Interviewer: The target is a DUF3828 domain-containing protein from Siccibacter: MIRISYLLLLLPTSVMATSGNKEPQQTAVEFNHWYLSQVELNIEPNYTSREMKKYVTTATREKLQRITDQEQQSGDALYDADYFIKSQYVDDDWSEKVTVLSADRDPVCLTVKIAFGAKQAHVVADCMVFENGLWKIESVTNIK

The starting design is an antibody Fv: VH: EVQLQESGAELMKPGASVKISCKATGYDPYPLLIEWIKQRPGHSLEWIGEILIWDGLTYYNEKVKGKVTFTADASSNTAYMQLSSLTSEDSAVYYCARKFNAFDYWGQGTTLTVSS VL: DIELTQSPATLSVTPGDSVSLSCRASQSVSNYLHWYQQKSHESPRLLIKYAKNLQSGIPSRFSGSGSGTDFTLSINSVETEDFGVYFCQQNFDDTDTFGGGTKLDIK

This is the structural model for those sequences.
């Protein structure tokens, strides 16, 4: 299961050309291209938007909405970095350069490691789960 | 740079069906999320819905449920919109547009005329 | 659906004039409000995204402001190529909607 997924990603155009099916790493790449552009424009996340519903699980959207509501009520910042990108800043080429480094099955989810930028110096891990017929992001951890 | 080319004008009779195409060419790294927009003469723009080309994922304006069907061909980067059971209310220019935050690239429009 | 009300419906000006076009939403759309220009017999063109962010290639005489429910598109020193119809659009909720448009005409 895990080897089939990331083997398809390791082979260039010939393997990709056979796929009419969406792999979980494709969801992660699409989301991060879009989401990084939102952060570049300083747009606050809308957890009820079509894009968020397409890419992020219901549980995580609701959790992040509750945290955002708590921050507004208390006036305190509860996170020191953006939840999805795990950074306080976005470099100029991050939204254009989103690269899958690996996709590995673990007991909880299929973990996709993604690098931002041509230097690939910033890496997050997206925990992908299957919800309502779509691969979606359940959680994000910082790798480096 | 992305360019969107729509299929040519259509003259149709009431009750027929029509399929309009939108082919994306050019390159940027962003997903091909294609939006469909209707503009009747003397009316504003009306959002019909969207399709993500490479997985066929769709979302429709509730007002067009049952009237419109989106499909896509990922190998040719082409989106399709089929309109069924045509009436004179379907006479309009139909645009496709790429969505990346907002509608940043637009097709030239397809004029559909429905007359008896 | 979130209604967008544009005013005025038509605005007649002389080239060189500065103008402001209004878009009001029936409920808050935060800054998820975008502006398009449509010239006669052309497709719409994106001018401004997220209330105030000028799209690449659009002249700096165009600017946008506002948030929540009240938005303004401003054109400093209108040029002859600026005549046409201007639409606002929101994508805050599940259903995108457009305003009715403001036609910018030569006086």

How does it sit?

Designer: All structures and binding effects here are computed, not measured. H: and L: mark the binder's heavy and light chains, target residues have no prefix, and numbering is sequential along each chain. CDR-H3 lies against the helix bearing His33, Trp34 and Ser37, while the light chain covers Leu41, Ile43 and Asn46. H:Glu35, H:Glu50 and L:Asp96 form salt bridges with Arg50.

Interviewer: H:Tyr30 rests on His33, and H:Pro31 on Glu30. Are H:Tyr30→Pro and H:Pro31→Ser good or bad for binding?

Designer: Neither, by prediction. Serine still meets Glu30, while proline gives up His33. A new hydrogen bond from H:Asn101 to Gln38 may compensate. The start remains the running best.

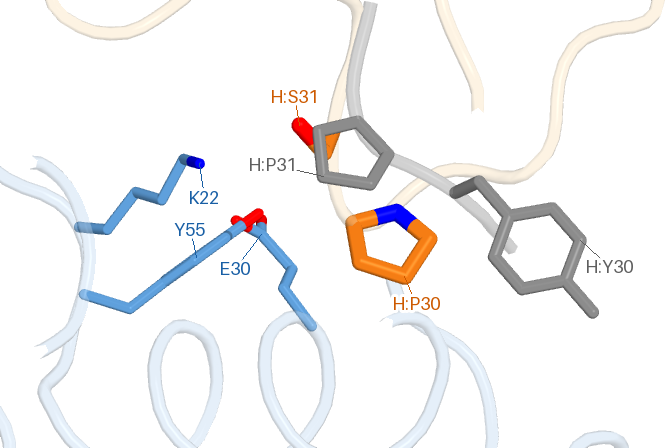
H:Tyr30→Pro and H:Pro31→Ser near Lys22, Glu30 and Tyr55, with the old binder overlaid on the new pose, old side chains gray, new ones orange and target residues blue. The close-ups each come from a single predicted structure, whose polar contacts are dashed; only those that persist from model to model count as bonds in the text.

Interviewer: H:Asn101 hydrogen-bonds to Ser37, and L:Lys52 has no stable contact. Explain what H:Asn101→His with L:Lys52→Ile does.

Designer: The pair enhances predicted binding and is carried forward. Histidine keeps the Ser37 bond, adds one to Trp34, and lies against Trp34 and Gln38. L:Tyr32 also bonds to Gln38, though H:Phe100 loses His33. A polar ring plausibly suits this partly aromatic, partly polar patch, but the isoleucine could contribute indirectly.

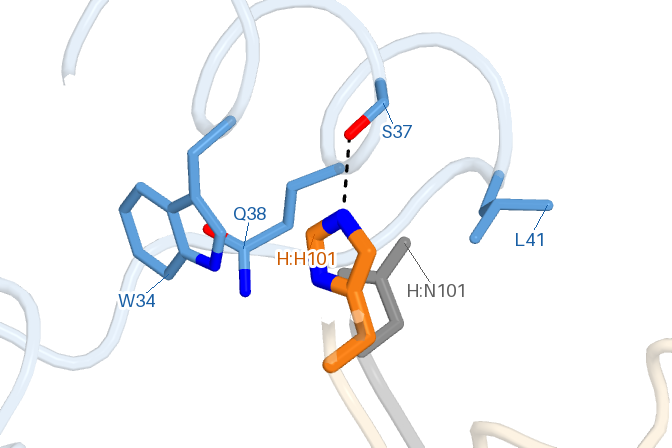
H:Asn101→His beside Trp34, Ser37, Gln38 and Leu41.

Interviewer: L:Asn53 touches Leu41, and L:Asp96 pairs with Arg50. What's the likely effect of L:Asn53→Ile with L:Asp96→Trp?

Designer: Likely a loss in binding, so both are dropped. Isoleucine still touches Leu41 and tryptophan leans on Arg50, but that arginine loses its salt bridges to L:Asp96 and H:Glu35. Disrupting its acidic surroundings is the probable cost.

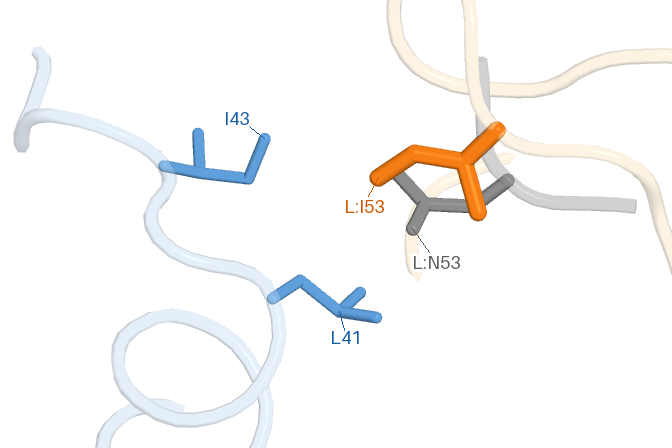
L:Asn53→Ile beside Leu41 and Ile43.

Interviewer: H:Pro31 meets Glu30, while L:Phe92 holds Asn46 through packing and a backbone hydrogen bond. Evaluate H:Pro31→Ala with L:Phe92→Tyr: better, worse or equivalent?

Designer: A better predicted binder, and the new running best. Both positions keep their contacts, while H:Tyr30 gains Val29 and H:Phe100 regains His33. Removing proline may let the loop settle, though the two edits' effects cannot be separated.

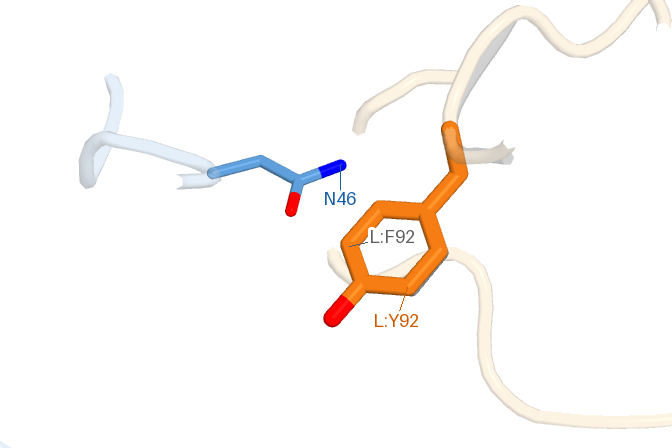
L:Phe92→Tyr next to Asn46.

Interviewer: H:Leu52 grazes Lys22 and Lys54, and L:Asn53 rests on Leu41. Is the design with H:Leu52→Asp and L:Asn53→His a poorer binder than the running best?

Designer: No, it is predicted to be better, and both edits stay. Aspartate forms salt bridges with both lysines, despite the like charge of nearby Glu30. Histidine keeps the Leu41 packing and adds a hydrogen bond to its backbone. Either edit could explain the gain.

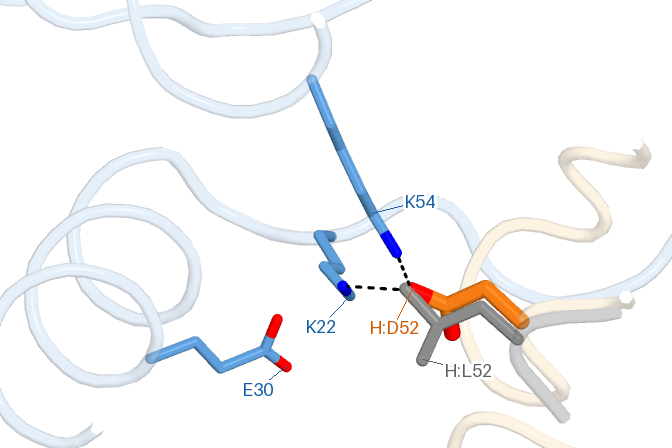
H:Leu52→Asp among Lys22, Glu30 and Lys54.

Interviewer: H:Asp55 now forms a salt bridge with Lys22, while H:Phe103 has no lasting contact. Good or bad: H:Asp55→Ser with H:Phe103→Met?

Designer: Neither, as modelled, so the running best stands. Serine touches Lys22 without the bridge, and methionine finds no partner. That bridge may be dispensable because H:Asp52 also pairs with Lys22.

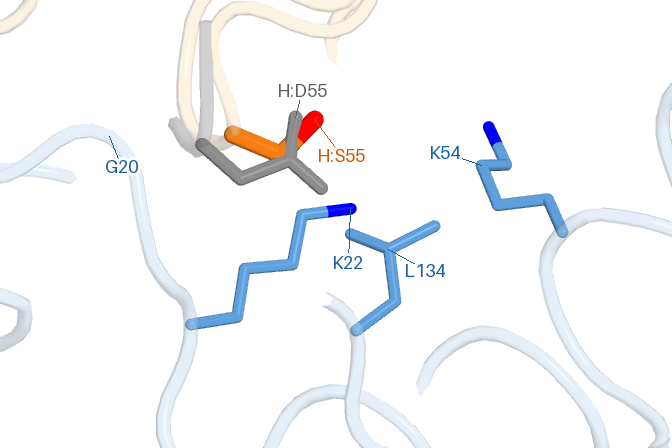
H:Asp55→Ser near Lys22, Lys54 and Leu134.

Interviewer: H:Trp54 only brushes Gly20 and Lys22. What does H:Trp54→Glu do alongside H:Asp55→Ala, at that same Lys22 bridge?

Designer: Predicted binding is essentially unchanged, and neither is kept. Glutamate hydrogen-bonds to Gln26 but approaches negatively charged Glu30. Alanine still touches Lys22, and L:Asn31 loses its contact with Ile43. Gains and losses may cancel.

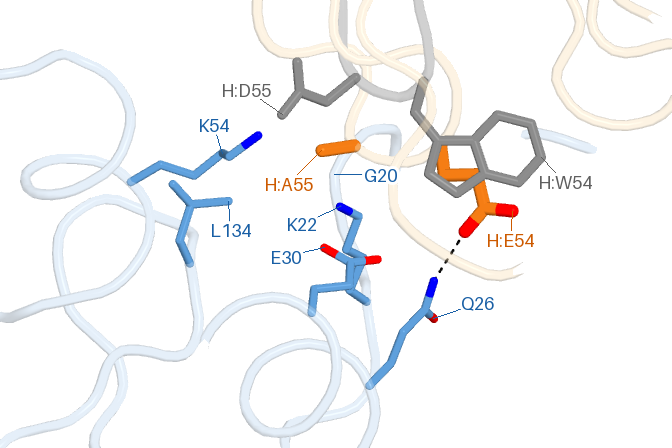
H:Trp54→Glu and H:Asp55→Ala near Gly20, Lys22, Gln26 and Glu30.

Interviewer: H:Asp52 bridges Lys22 and Lys54, and H:Tyr59 lies against Arg50. What should we expect from H:Asp52→Phe with H:Tyr59→Phe?

Designer: Likely no real change, so the running best holds. The new rings rest on Lys54 and Arg50 respectively. H:Glu50 gains packing against Arg50, while H:Glu35 loses its salt bridge. Contact along the Lys54 side chain may substitute for charge pairing at H:52.

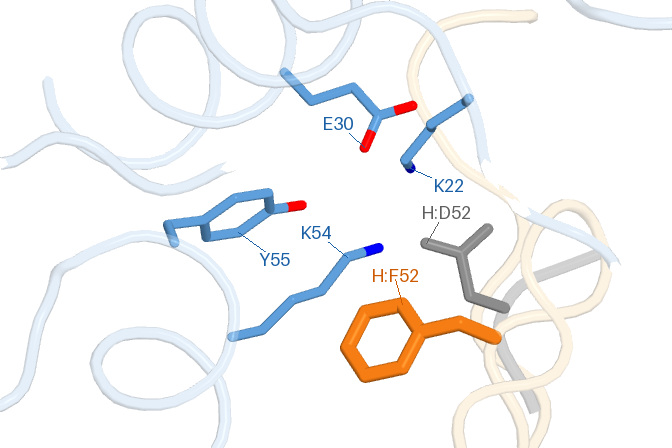
H:Asp52→Phe with Lys22, Glu30, Lys54 and Tyr55.

Interviewer: H:Lys99 pairs with Glu51 but sits near positive Arg50, and L:Tyr92 holds Asn46. How do you rate H:Lys99→Gln with L:Tyr92→Val?

Designer: Equivalent in the predictions, and not adopted. Glutamine sheds an attraction and a repulsion together. Valine loses the Asn46 packing but keeps the backbone hydrogen bond, and L:Asp93 gains a salt bridge to Lys53, perhaps evening the balance.

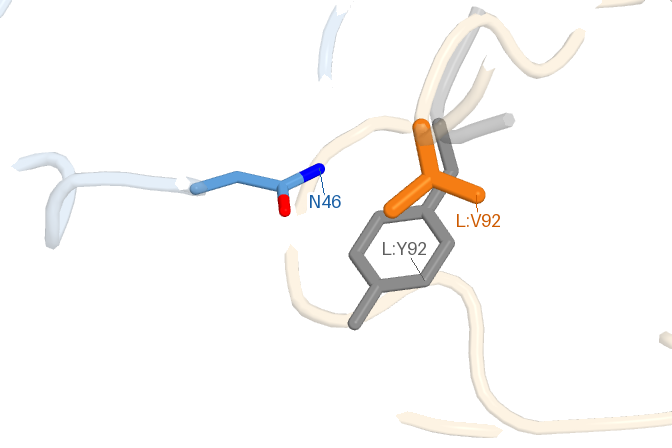
L:Tyr92→Val beside Asn46.

Interviewer: H:Pro29 skims Gln26, and L:Thr95 skims Arg50. Do H:Pro29→Val and L:Thr95→Ser make a poorer binder?

Designer: No, an equivalent one by computation, so nothing carries forward. Valine just reaches Met1, and serine just reaches Arg50, suggesting both positions are peripheral. H:His101 trades its Ser37 hydrogen bond for packing.

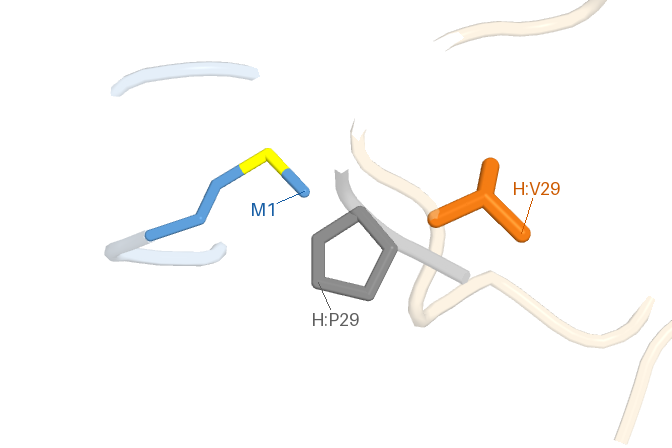
H:Pro29→Val near Met1.

Interviewer: H:Tyr30 covers Val29 and His33 and bonds to the Glu96 backbone, while H:Leu33 hardly reaches Lys54. Are H:Tyr30→Arg and H:Leu33→Phe good or bad?

Designer: Neither for predicted binding, and they are set aside. Arginine preserves those contacts and adds a Glu96 salt bridge, and phenylalanine settles against Lys54, but H:Ala31 loses Glu30. The contacts don't clearly explain why no gain follows.

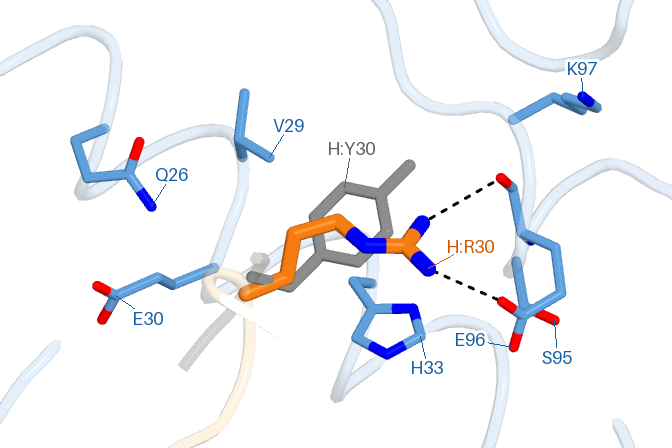
H:Tyr30→Arg near Val29, His33 and Glu96.

Interviewer: H:Asp28 grazes His33. Explain the effect of H:Asp28→Ile with H:Tyr30→His, which replaces the same tyrosine at Val29, His33 and Glu96.

Designer: Modelled binding stays about level, leaving the running best in place. Isoleucine makes no stable contact, and histidine keeps Val29 and His33 without the Glu96 bond. That bond appears optional.

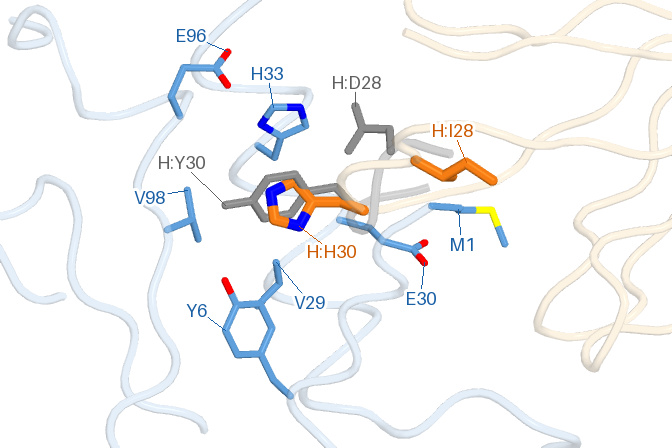
H:Tyr30→His and H:Asp28→Ile with Val29, His33 and Glu96.

Interviewer: H:Lys99 pairs with Glu51, and H:Phe100 spans His33, Trp34 and Ser37. What's the likely effect of H:Lys99→Phe with H:Phe100→Gln?

Designer: A predicted loss, so neither stays. H:Phe99 touches Glu51 without a salt bridge, H:Gln100 only hydrogen-bonds to His33, and H:His101 loses a bond to Trp34. Since an earlier design tolerates losing H:Lys99, I suspect the missing ring at H:100, though phenylalanine at H:99 could also hurt.

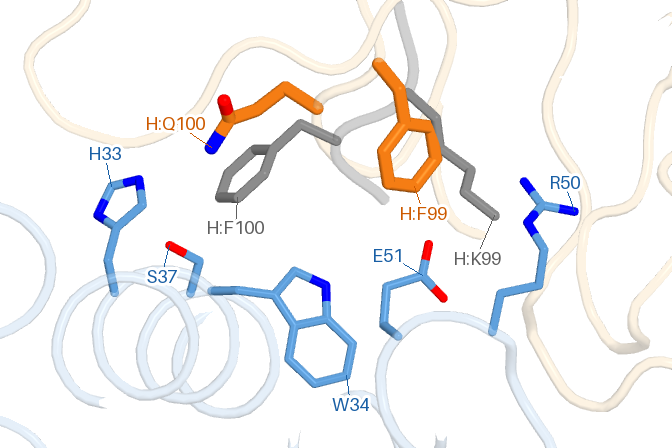
H:Phe100→Gln and H:Lys99→Phe with His33, Trp34, Ser37, Arg50 and Glu51.

Interviewer: L:Tyr32 lies against Ile43 and Asn46, and hydrogen-bonds to Gln38 and the backbones of Glu44 and Asn46. L:Asp93 brushes Arg50. Evaluate L:Tyr32→Leu with L:Asp93→Gln.

Designer: A worse predicted binder, and it is discarded. Glutamine still brushes Arg50, but leucine retains only the Asn46 packing. Lacking tyrosine's reach and hydroxyl, it is the likelier cause.

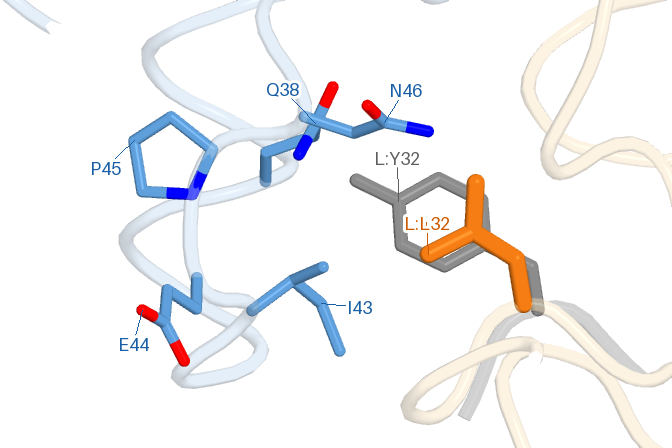
L:Tyr32→Leu facing Gln38, Ile43, Glu44 and Asn46.

Interviewer: H:His101 engages Trp34, Ser37 and Gln38, and L:His53 bonds to the Leu41 backbone. Do H:His101→Asp and L:His53→Asn give a poorer binder than the running best?

Designer: Yes, poorer by prediction, so both histidines remain. Aspartate hydrogen-bonds to Trp34 and Gln38 but loses the packing and the Ser37 bond. Asparagine loses the Leu41 backbone bond, and L:Tyr32 lets go of Gln38. Smaller polar groups seem inadequate at one or both sites.

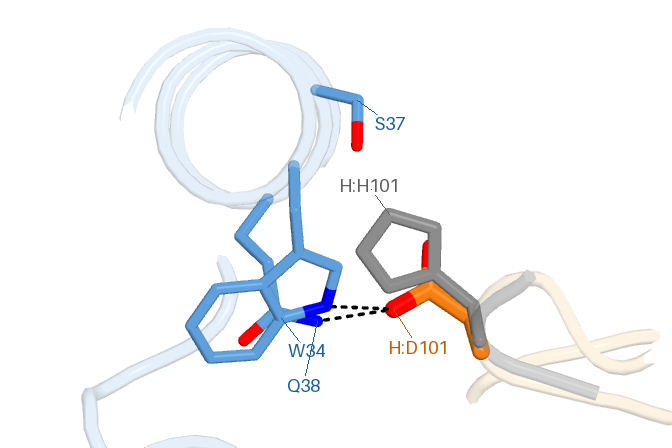
H:His101→Asp beside Trp34, Ser37 and Gln38.

Interviewer: Return to H:Asp52, between the lysines, and H:Tyr59, on Arg50. Good or bad: H:Asp52→Glu with H:Tyr59→Phe?

Designer: Neither, as computed, and the running best stands. Glutamate bridges only Lys22 and remains near Glu30, while phenylalanine still meets Arg50. Neither the Lys54 bridge nor this tyrosine's hydroxyl looks essential.

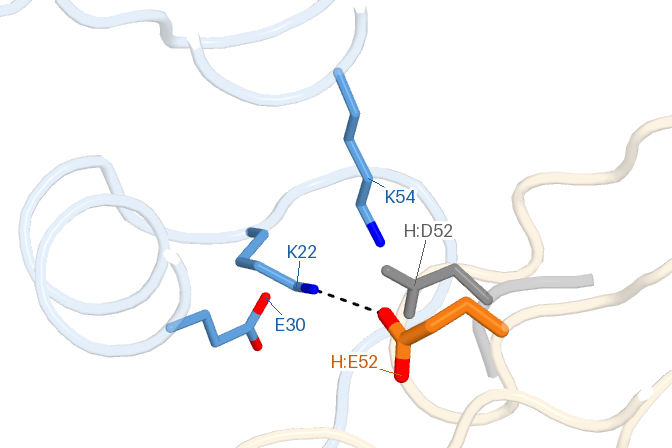
H:Asp52→Glu among Lys22, Glu30 and Lys54.

Interviewer: H:Asp28 lightly touches His33, as L:Thr95 does Arg50. What do H:Asp28→Gln and L:Thr95→His do?

Designer: They leave expected binding about the same and aren't kept. Glutamine has no lasting contact, and histidine scarcely reaches Arg50. Extra packing, of H:His101 on Ser37 and L:Asp94 on Arg50, apparently adds little.

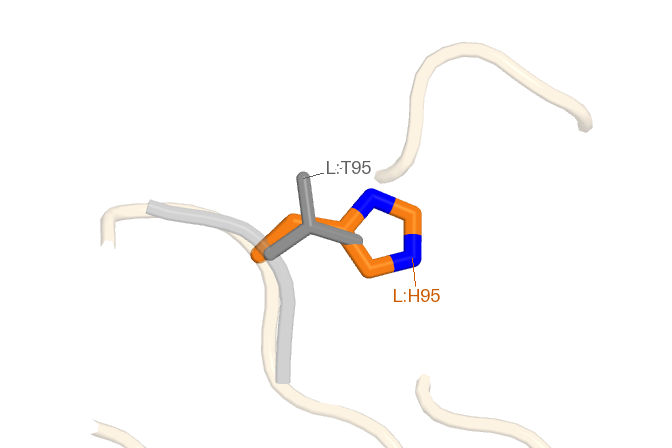
L:Thr95→His, with no target residue close enough to draw.

Interviewer: Which design is best overall?

Designer: The one carrying H:Pro31→Ala, H:Leu52→Asp, H:Asn101→His, L:Lys52→Ile, L:Asn53→His and L:Phe92→Tyr. It is predicted to bind far better than the start, with a confidently modelled interface: VH: EVQLQESGAELMKPGASVKISCKATGYDPYALLIEWIKQRPGHSLEWIGEIDIWDGLTYYNEKVKGKVTFTADASSNTAYMQLSSLTSEDSAVYYCARKFHAFDYWGQGTTLTVSS VL: DIELTQSPATLSVTPGDSVSLSCRASQSVSNYLHWYQQKSHESPRLLIKYAIHLQSGIPSRFSGSGSGTDFTLSINSVETEDFGVYFCQQNYDDTDTFGGGTKLDIK

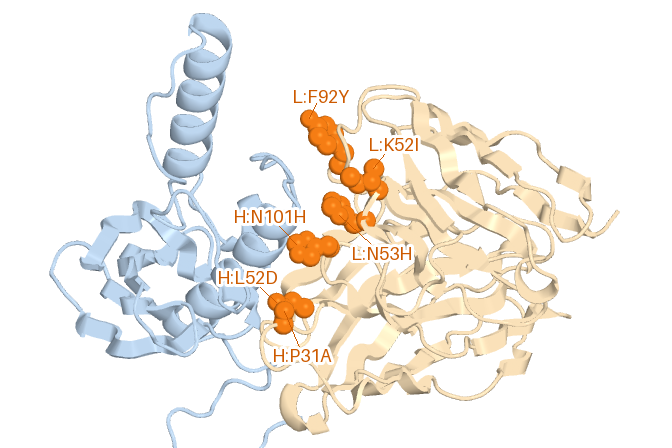
The final complex, with the target pale blue, the binder pale orange and side chains that differ from the start as orange spheres.

Interviewer: What does this target want from a binder?

Designer: The predictions favor rings along the stretch from His33 to Asn46: phenylalanine at H:100 for packing, and side chains that both pack and hydrogen-bond at H:His101, L:Tyr32 and L:His53. They also favor an acidic cluster around Arg50, formed by H:Glu35, H:Glu50 and L:Asp96. Near Lys22 and Lys54 there is more freedom, with H:52 accepting either acid or phenylalanine. H:28, H:30, H:55 and L:95 also tolerate varied side chains.

The predictions argue against replacing the central rings with smaller or nonaromatic side chains, or trading an acid beside Arg50 for hydrophobic bulk. Because the edits come in pairs, each position's share remains an inference.